Mutational analysis of a nanobody designed against a staphylococcal PqqD family protein

The target was a PqqD family protein from Staphylococcus, represented by this sequence: MTLKKNLFVKYRTLNESGFLIKNNQAYQIDEVGILIWENIDGINNEEDIINIVSAKFNKEKKDIESDVKEFIKELYKNKLIE

The starting nanobody, numbered sequentially rather than by an antibody scheme, was: QVQLVESGGGLVRTGGSLRLSCAASGSGFRIFEMKWYRQAPGLQREWIATINRFDSKKYASSVEGRFTGSRENEETVYLYLNNLEPEDTAVYYCEVMLGYLAPSYWGQGTQVTVSS

Structure prediction before any mutation:
């Protein structure tokens, strides 16, 4: 099951901080969140994202996978991804 | 309500060292991401360091090799300033994120003054 961005969500940066904008609401995301968002492309599934995060930050998958899954769950909850 | 407490600024001579701290006391919230910025008089605020939620660190080129960020625990982080130069004189600010999609909190700043 691949992950897909909500088409109406925009990504912007301000002062080294990342923001997702939906319906005039801004959601701040951190450095890890920016990487996850960049790799939600309709092609990657959740495991692909976990592998990308593990490689980028040189962390074992077991140490970061629950965090990545929780972040993705928050994106769904706020309708930032489909 | 989260309170950010910045401390550790002061007056030092060129070549000296300081340890700045930033604490998100009083709520049990975990700092997800910490950023440090500085602003010299008449200049724009400059990002200088990030410690992300996996404890990976990155620095602006102007301070890399001299400044080191560290996490003491889930509520407190430090910025170690070494080999300070007069150009490092600024107010130093911390910005923290305490959640995945939550807004940031900012400290009120701590002054660092480096004399020649």

All structures and binding outcomes described here were computed, not measured.

(1) The first mutant combined S56A in CDR2 with S104V in CDR3, and came out far behind the starting design in the prediction. Binder S104 had hydrogen-bonded to target Q28 through its backbone and its hydroxyl, whereas valine merely rested against that residue. Q28 also lost a bond to binder E95 and gained a backbone bond to binder A102, while A56 settled against target F57. Losing polar contact at position 104 may have been costly, although neither mutation was tested alone. The starting design remained the current lead.

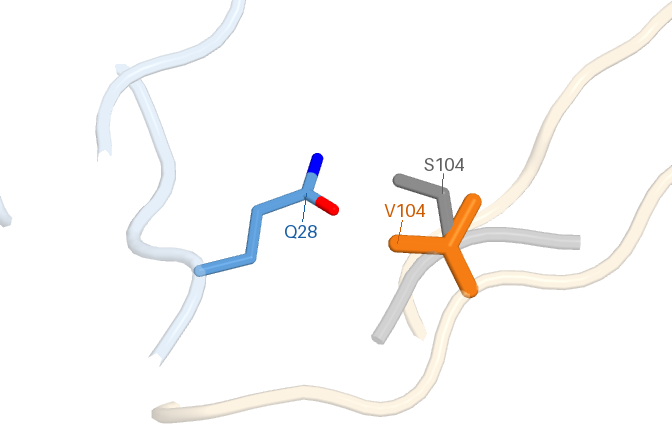
S104V beside target Q28, with the old side chain in gray, the new one in orange and the target in blue. These views use one predicted model apiece and draw its polar contacts as dashes; only those that persist from model to model count as bonds in the text.

(2) With F54W and K58H in CDR2, the nanobody underperformed the current lead in silico. Binder F54 lay against a largely hydrophobic patch formed by target V32, V53, F57, K59, I64 and D67. Tryptophan covered the same residues, but exchanged a backbone hydrogen bond to K59 for a bond to D67. H58 reduced a salt bridge with target E31 to a hydrogen bond. New contacts, including a salt bridge from binder R30 to target D67, apparently did not compensate.

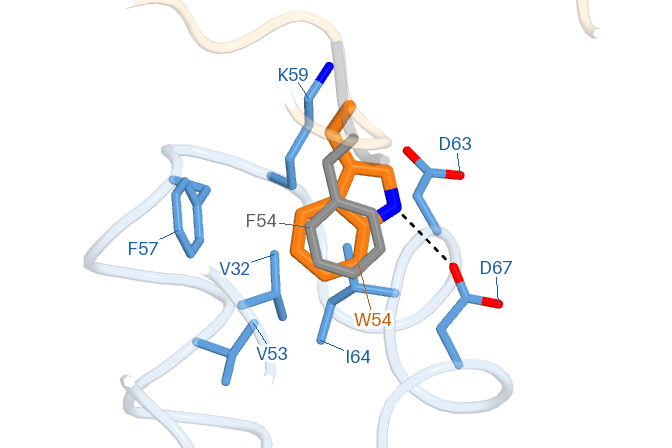
F54W among target V32, V53, F57, K59, I64 and D67.

(3) E33I in CDR1 and N52L in CDR2 were together expected to reduce affinity sharply. Binder E33, although close to acidic target D30 and E31, had hydrogen-bonded to the E31 backbone, and binder N52 had also bonded to E31. Aliphatic side chains cannot make such bonds, which may account for the result, but the mutant could not be placed reliably on the target.

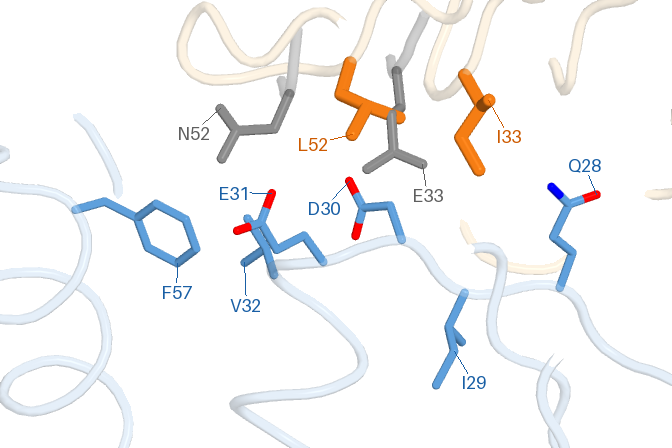
E33I and N52L near target D30, E31 and V32.

(4) The CDR3 pair Y100K and P103L fell far behind in the prediction. Binder Y100 had lain along target helix residues D67, E70, F71 and E74, hydrogen-bonding to D67. Lysine formed salt bridges with D67 and E70 and still met F71, but lost E74. Position 103 only grazed the target in either form. Matching the helix's negative charge was evidently not sufficient.

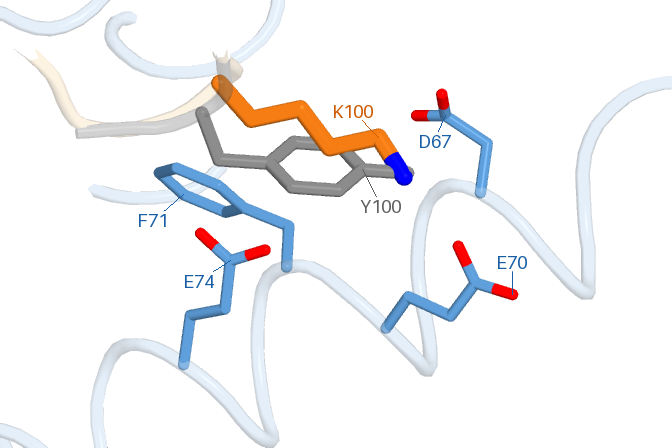
Y100K alongside target D67, E70, F71 and E74.

(5) A mutant carrying R53G in CDR2 and Y100V in CDR3 greatly underperformed in silico. Binder R53 had formed salt bridges with target D30 and D67 while leaning on V32. Glycine removed that side chain, and valine lacked the hydrogen-bonding group of Y100. Either loss could have mattered, but no dependable binding geometry emerged from which to read the new contacts.

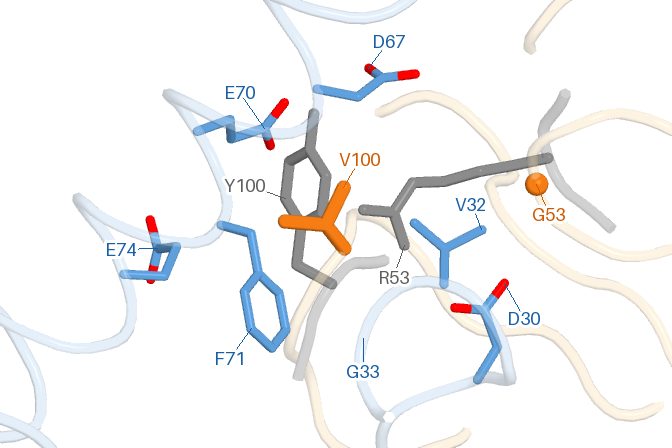
R53G and Y100V with target D30, V32, D67, F71 and E74.

(6) Introducing K35N in CDR1 and L101H in CDR3 was expected to reduce affinity substantially. The shorter N35 gave up hydrogen bonds to target S17 and the E16 backbone, and binder framework residues Y37 and W47 lost contacts with target N15 and E16. H101 kept target Y27 and hydrogen-bonded to E74 and N78, but lacked leucine's packing against F71 and L80. A polar ring probably suited these nonpolar neighbors poorly.

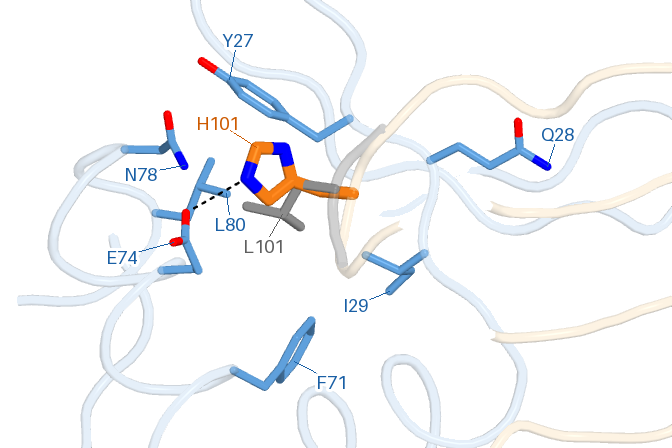
L101H among target Y27, F71, E74, N78 and L80.

(7) M97A and S104M, both in CDR3, left the mutant far behind the current lead in the prediction. Binder M97 had stretched across target Q28, I29 and D30, where alanine made no lasting contact. M104 retained the backbone bond to Q28 but replaced the hydroxyl bond with packing, and binder E95 also lost its bond there. The hold on this target segment thus appeared to loosen.

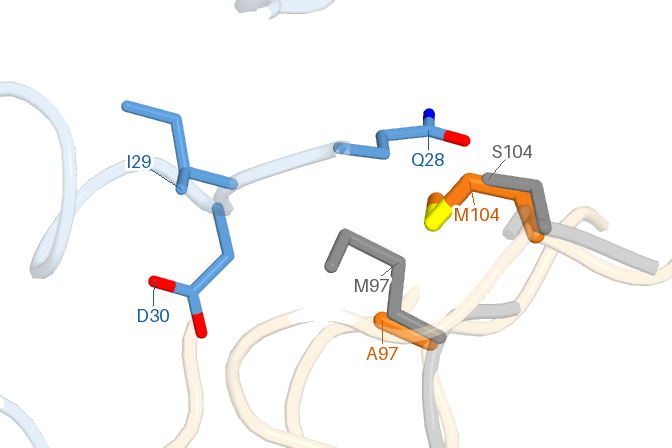
M97A and S104M against target Q28, I29 and D30.

(8) Pairing N52Q in CDR2 with E95F in CDR3 produced a mutant that underperformed severely in silico. The longer Q52 bonded to the backbone of target E31 and lost V32, while neighboring binder R53 and F54 shed some packing, suggesting that the extra length disturbed the loop. F95 lay against target Q28 without glutamate's hydrogen bonds to S17 and Q28.

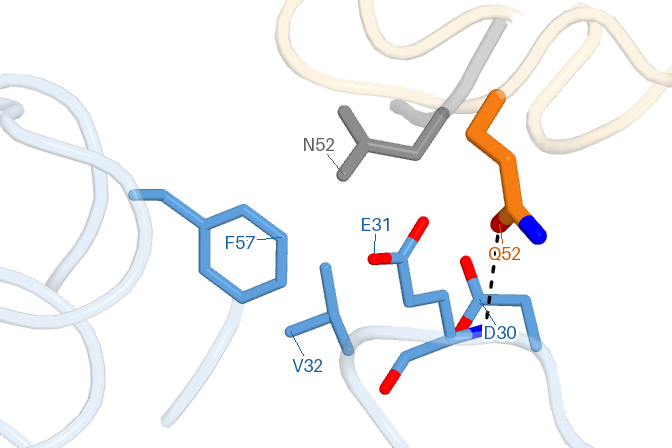
N52Q near target D30, E31, V32 and F57.

(9) For N52V in CDR2 with Y100R in CDR3, a large reduction in affinity was expected. V52 lost the hydrogen bond to target E31 and the contact with V32. R100 left target E70 and E74 and formed salt bridges with D30 and D67, while binder R53 lost its D30 bridge and its packing. The arginines may have competed for the same acidic site.

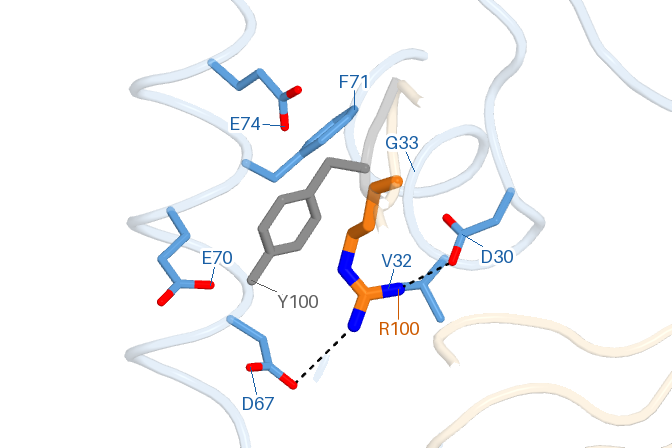
Y100R with target D30, V32, D67, E70, F71 and E74.

(10) F54M in CDR2 and S104L in CDR3 came out behind by a wide margin in the prediction. Methionine still touched target V32, F57 and I64, but no longer V53, K59 or D67, so a flexible chain seemed to fill the patch less well than a ring. L104, like valine earlier, contacted target Q28 without hydrogen-bonding to it.

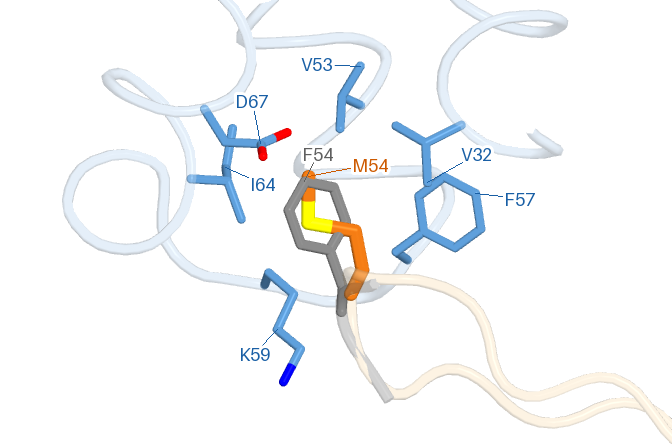
F54M among target V32, V53, F57, K59, I64 and D67.

(11) The combination of R53K in CDR2 and S104N in CDR3 strongly underperformed the current lead in silico. The mutations preserved charge and polarity, yet the modelled complex was too uncertain to interpret. Lysine may have been unable to span target D30 and D67 as arginine's broad guanidinium group had, or asparagine may have fitted poorly beside target Q28.

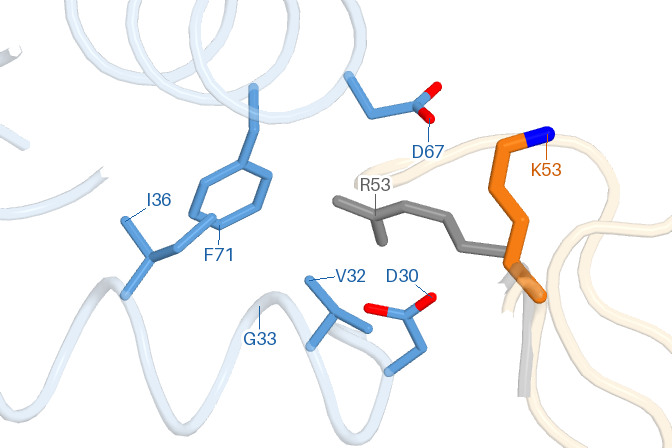
R53K near target D30, V32 and D67.

(12) E95T and A102I, both in CDR3, came out about level in the prediction, and the current lead was retained. Threonine lost the hydrogen bonds to target S17 and Q28, while position 102 continued only to brush Q28. The bonds made by binder E95 therefore seemed dispensable, making their loss an unlikely explanation for earlier setbacks.

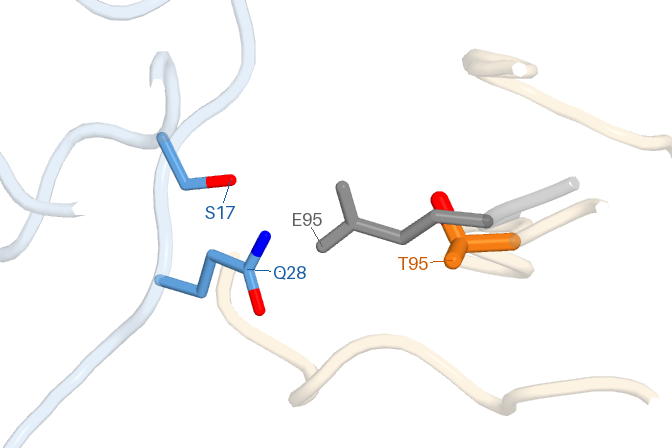
E95T beside target S17 and Q28.

(13) R53H in CDR2, together with S104R in CDR3, was expected to reduce affinity greatly. Histidine, shorter than arginine and mostly neutral, was unlikely to preserve salt bridges with target D30 and D67, and R104 put a bulky charge where serine had met target Q28. These explanations remained tentative because the mutant's position on the target was unresolved.

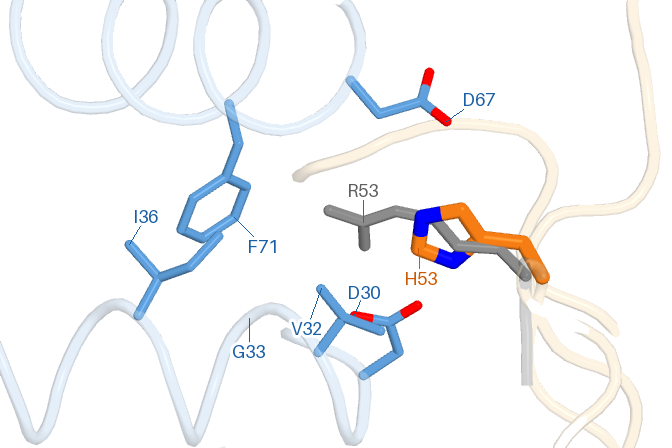
R53H near target D30, V32 and D67.

(14) With S56V and K58R in CDR2, the nanobody outperformed the current lead in silico. Binder S56 had only skimmed target F57 and K59, whereas valine packed against the F57 ring. R58 maintained the salt bridge to target E31, and binder R53 gained packing against target D30. Adding nonpolar contact while preserving the charge pair plausibly explained the gain, though the contributions were not separated. Both mutations were carried forward.

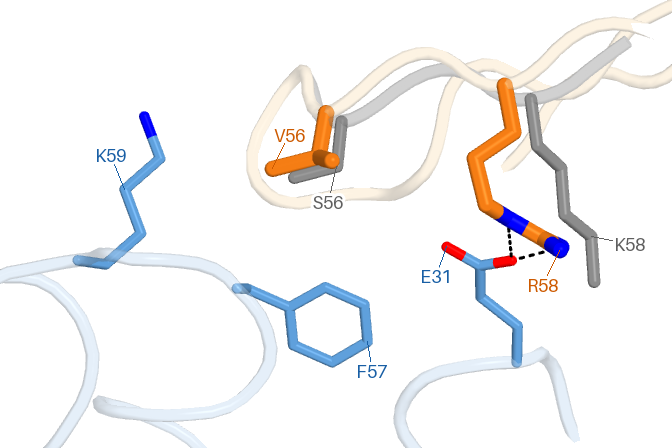
S56V and K58R with target E31, F57 and K59.

(15) A mutant adding F32Q in CDR1 and Y100N in CDR3 came out ahead of the current lead in the prediction. Binder F32 had made no consistent contact, but glutamine hydrogen-bonded to target D30. N100 gave up target D67 and E70, stayed against F71 and E74, and hydrogen-bonded to E74. Binder L101 gained a backbone-to-backbone bond with target Q28, although binder R53 lost its D67 salt bridge and D30 packing. Neutral amides appeared to suit this acidic surface, and both mutations joined the current lead.

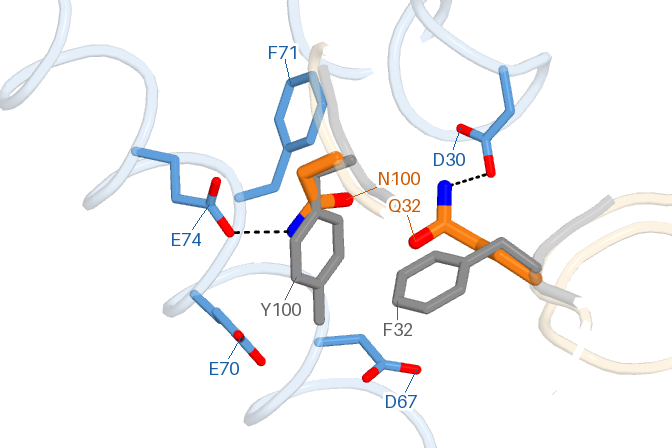
F32Q and Y100N with target D30, D67, E70, F71 and E74.

(16) The CDR3 pair P103T and S104D underperformed heavily in silico. Position 103 remained peripheral. D104 kept its backbone bond to target Q28 but lost the side-chain bond, and the backbone pairing of binder L101 with Q28 disappeared. Binder R53 regained its salt bridge to target D67 without rescuing the mutant, suggesting that the bonds around Q28 mattered more.

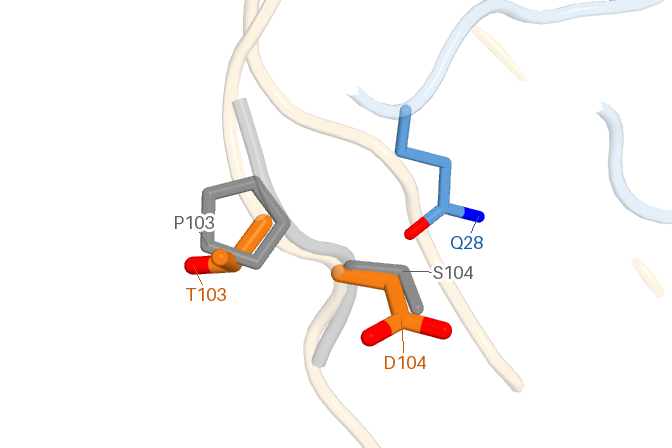
P103T and S104D beside target Q28.

(17) E33D in CDR1 and F54V in CDR2 were expected to reduce affinity far below that of the current lead. D33 kept a negative charge near target D30 but no longer bonded to the E31 backbone. V54 retained packing only against target F57 and I64, along with its backbone bond to K59. Binder Q32 and K35 also lost hydrogen bonds to target D30 and E16, respectively. Both replacements were probably too short for their sites.

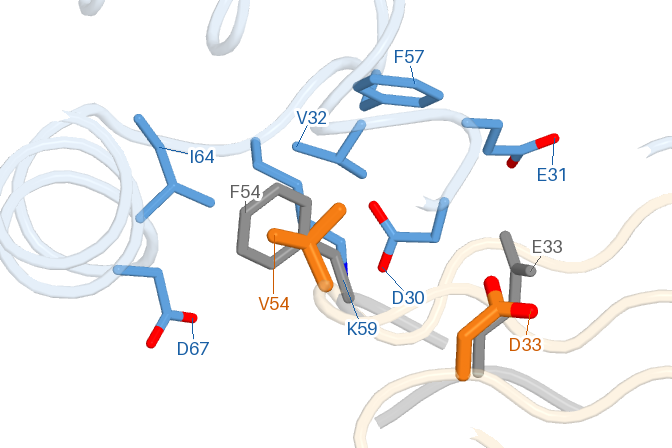
E33D and F54V with target D30, E31, V32, F57, K59 and I64.

The best design was mutant 15, which carried F32Q, S56V, K58R and Y100N. It came out far ahead of the starting nanobody in the prediction, with a confidently modelled interface.

Its sequence was: QVQLVESGGGLVRTGGSLRLSCAASGSGFRIQEMKWYRQAPGLQREWIATINRFDVKRYASSVEGRFTGSRENEETVYLYLNNLEPEDTAVYYCEVMLGNLAPSYWGQGTQVTVSS

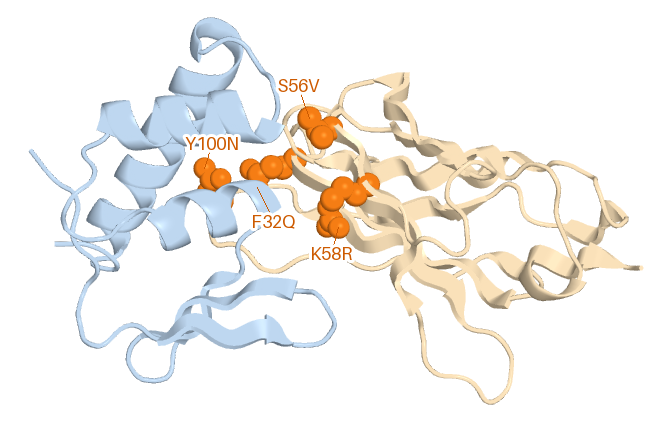
The whole final complex, with the target in pale blue, the binder in pale orange and the side chains that differ from the start as orange spheres.

Because mutations were made in pairs, preferences at single positions remained inferences. The predictions favored nonpolar side chains on the target's hydrophobic patches: phenylalanine at binder position 54 against target V32, V53, F57 and I64, valine at 56 against F57, and leucine at 101 among Y27, F71, L75 and L80. A long methionine at 97 covered target Q28 to D30.

Around these, the predictions favored polar side chains of the appropriate reach. Binder R53 and R58 supplied positive charge for target D30 and E31, while the amides of binder Q32, N52 and N100 bonded to target D30, E31 and E74, respectively. Binder E33 and K35 reached the target backbone, and the small hydroxyl of binder S104 engaged target Q28. Binder positions 95 and 102 appeared to allow some variation. The predictions disfavored mutants that shortened residues 33, 35, 54 or 97, replaced N52, R53 or S104, made 101 polar, or placed a positive charge at 100, despite the acidic helix facing it.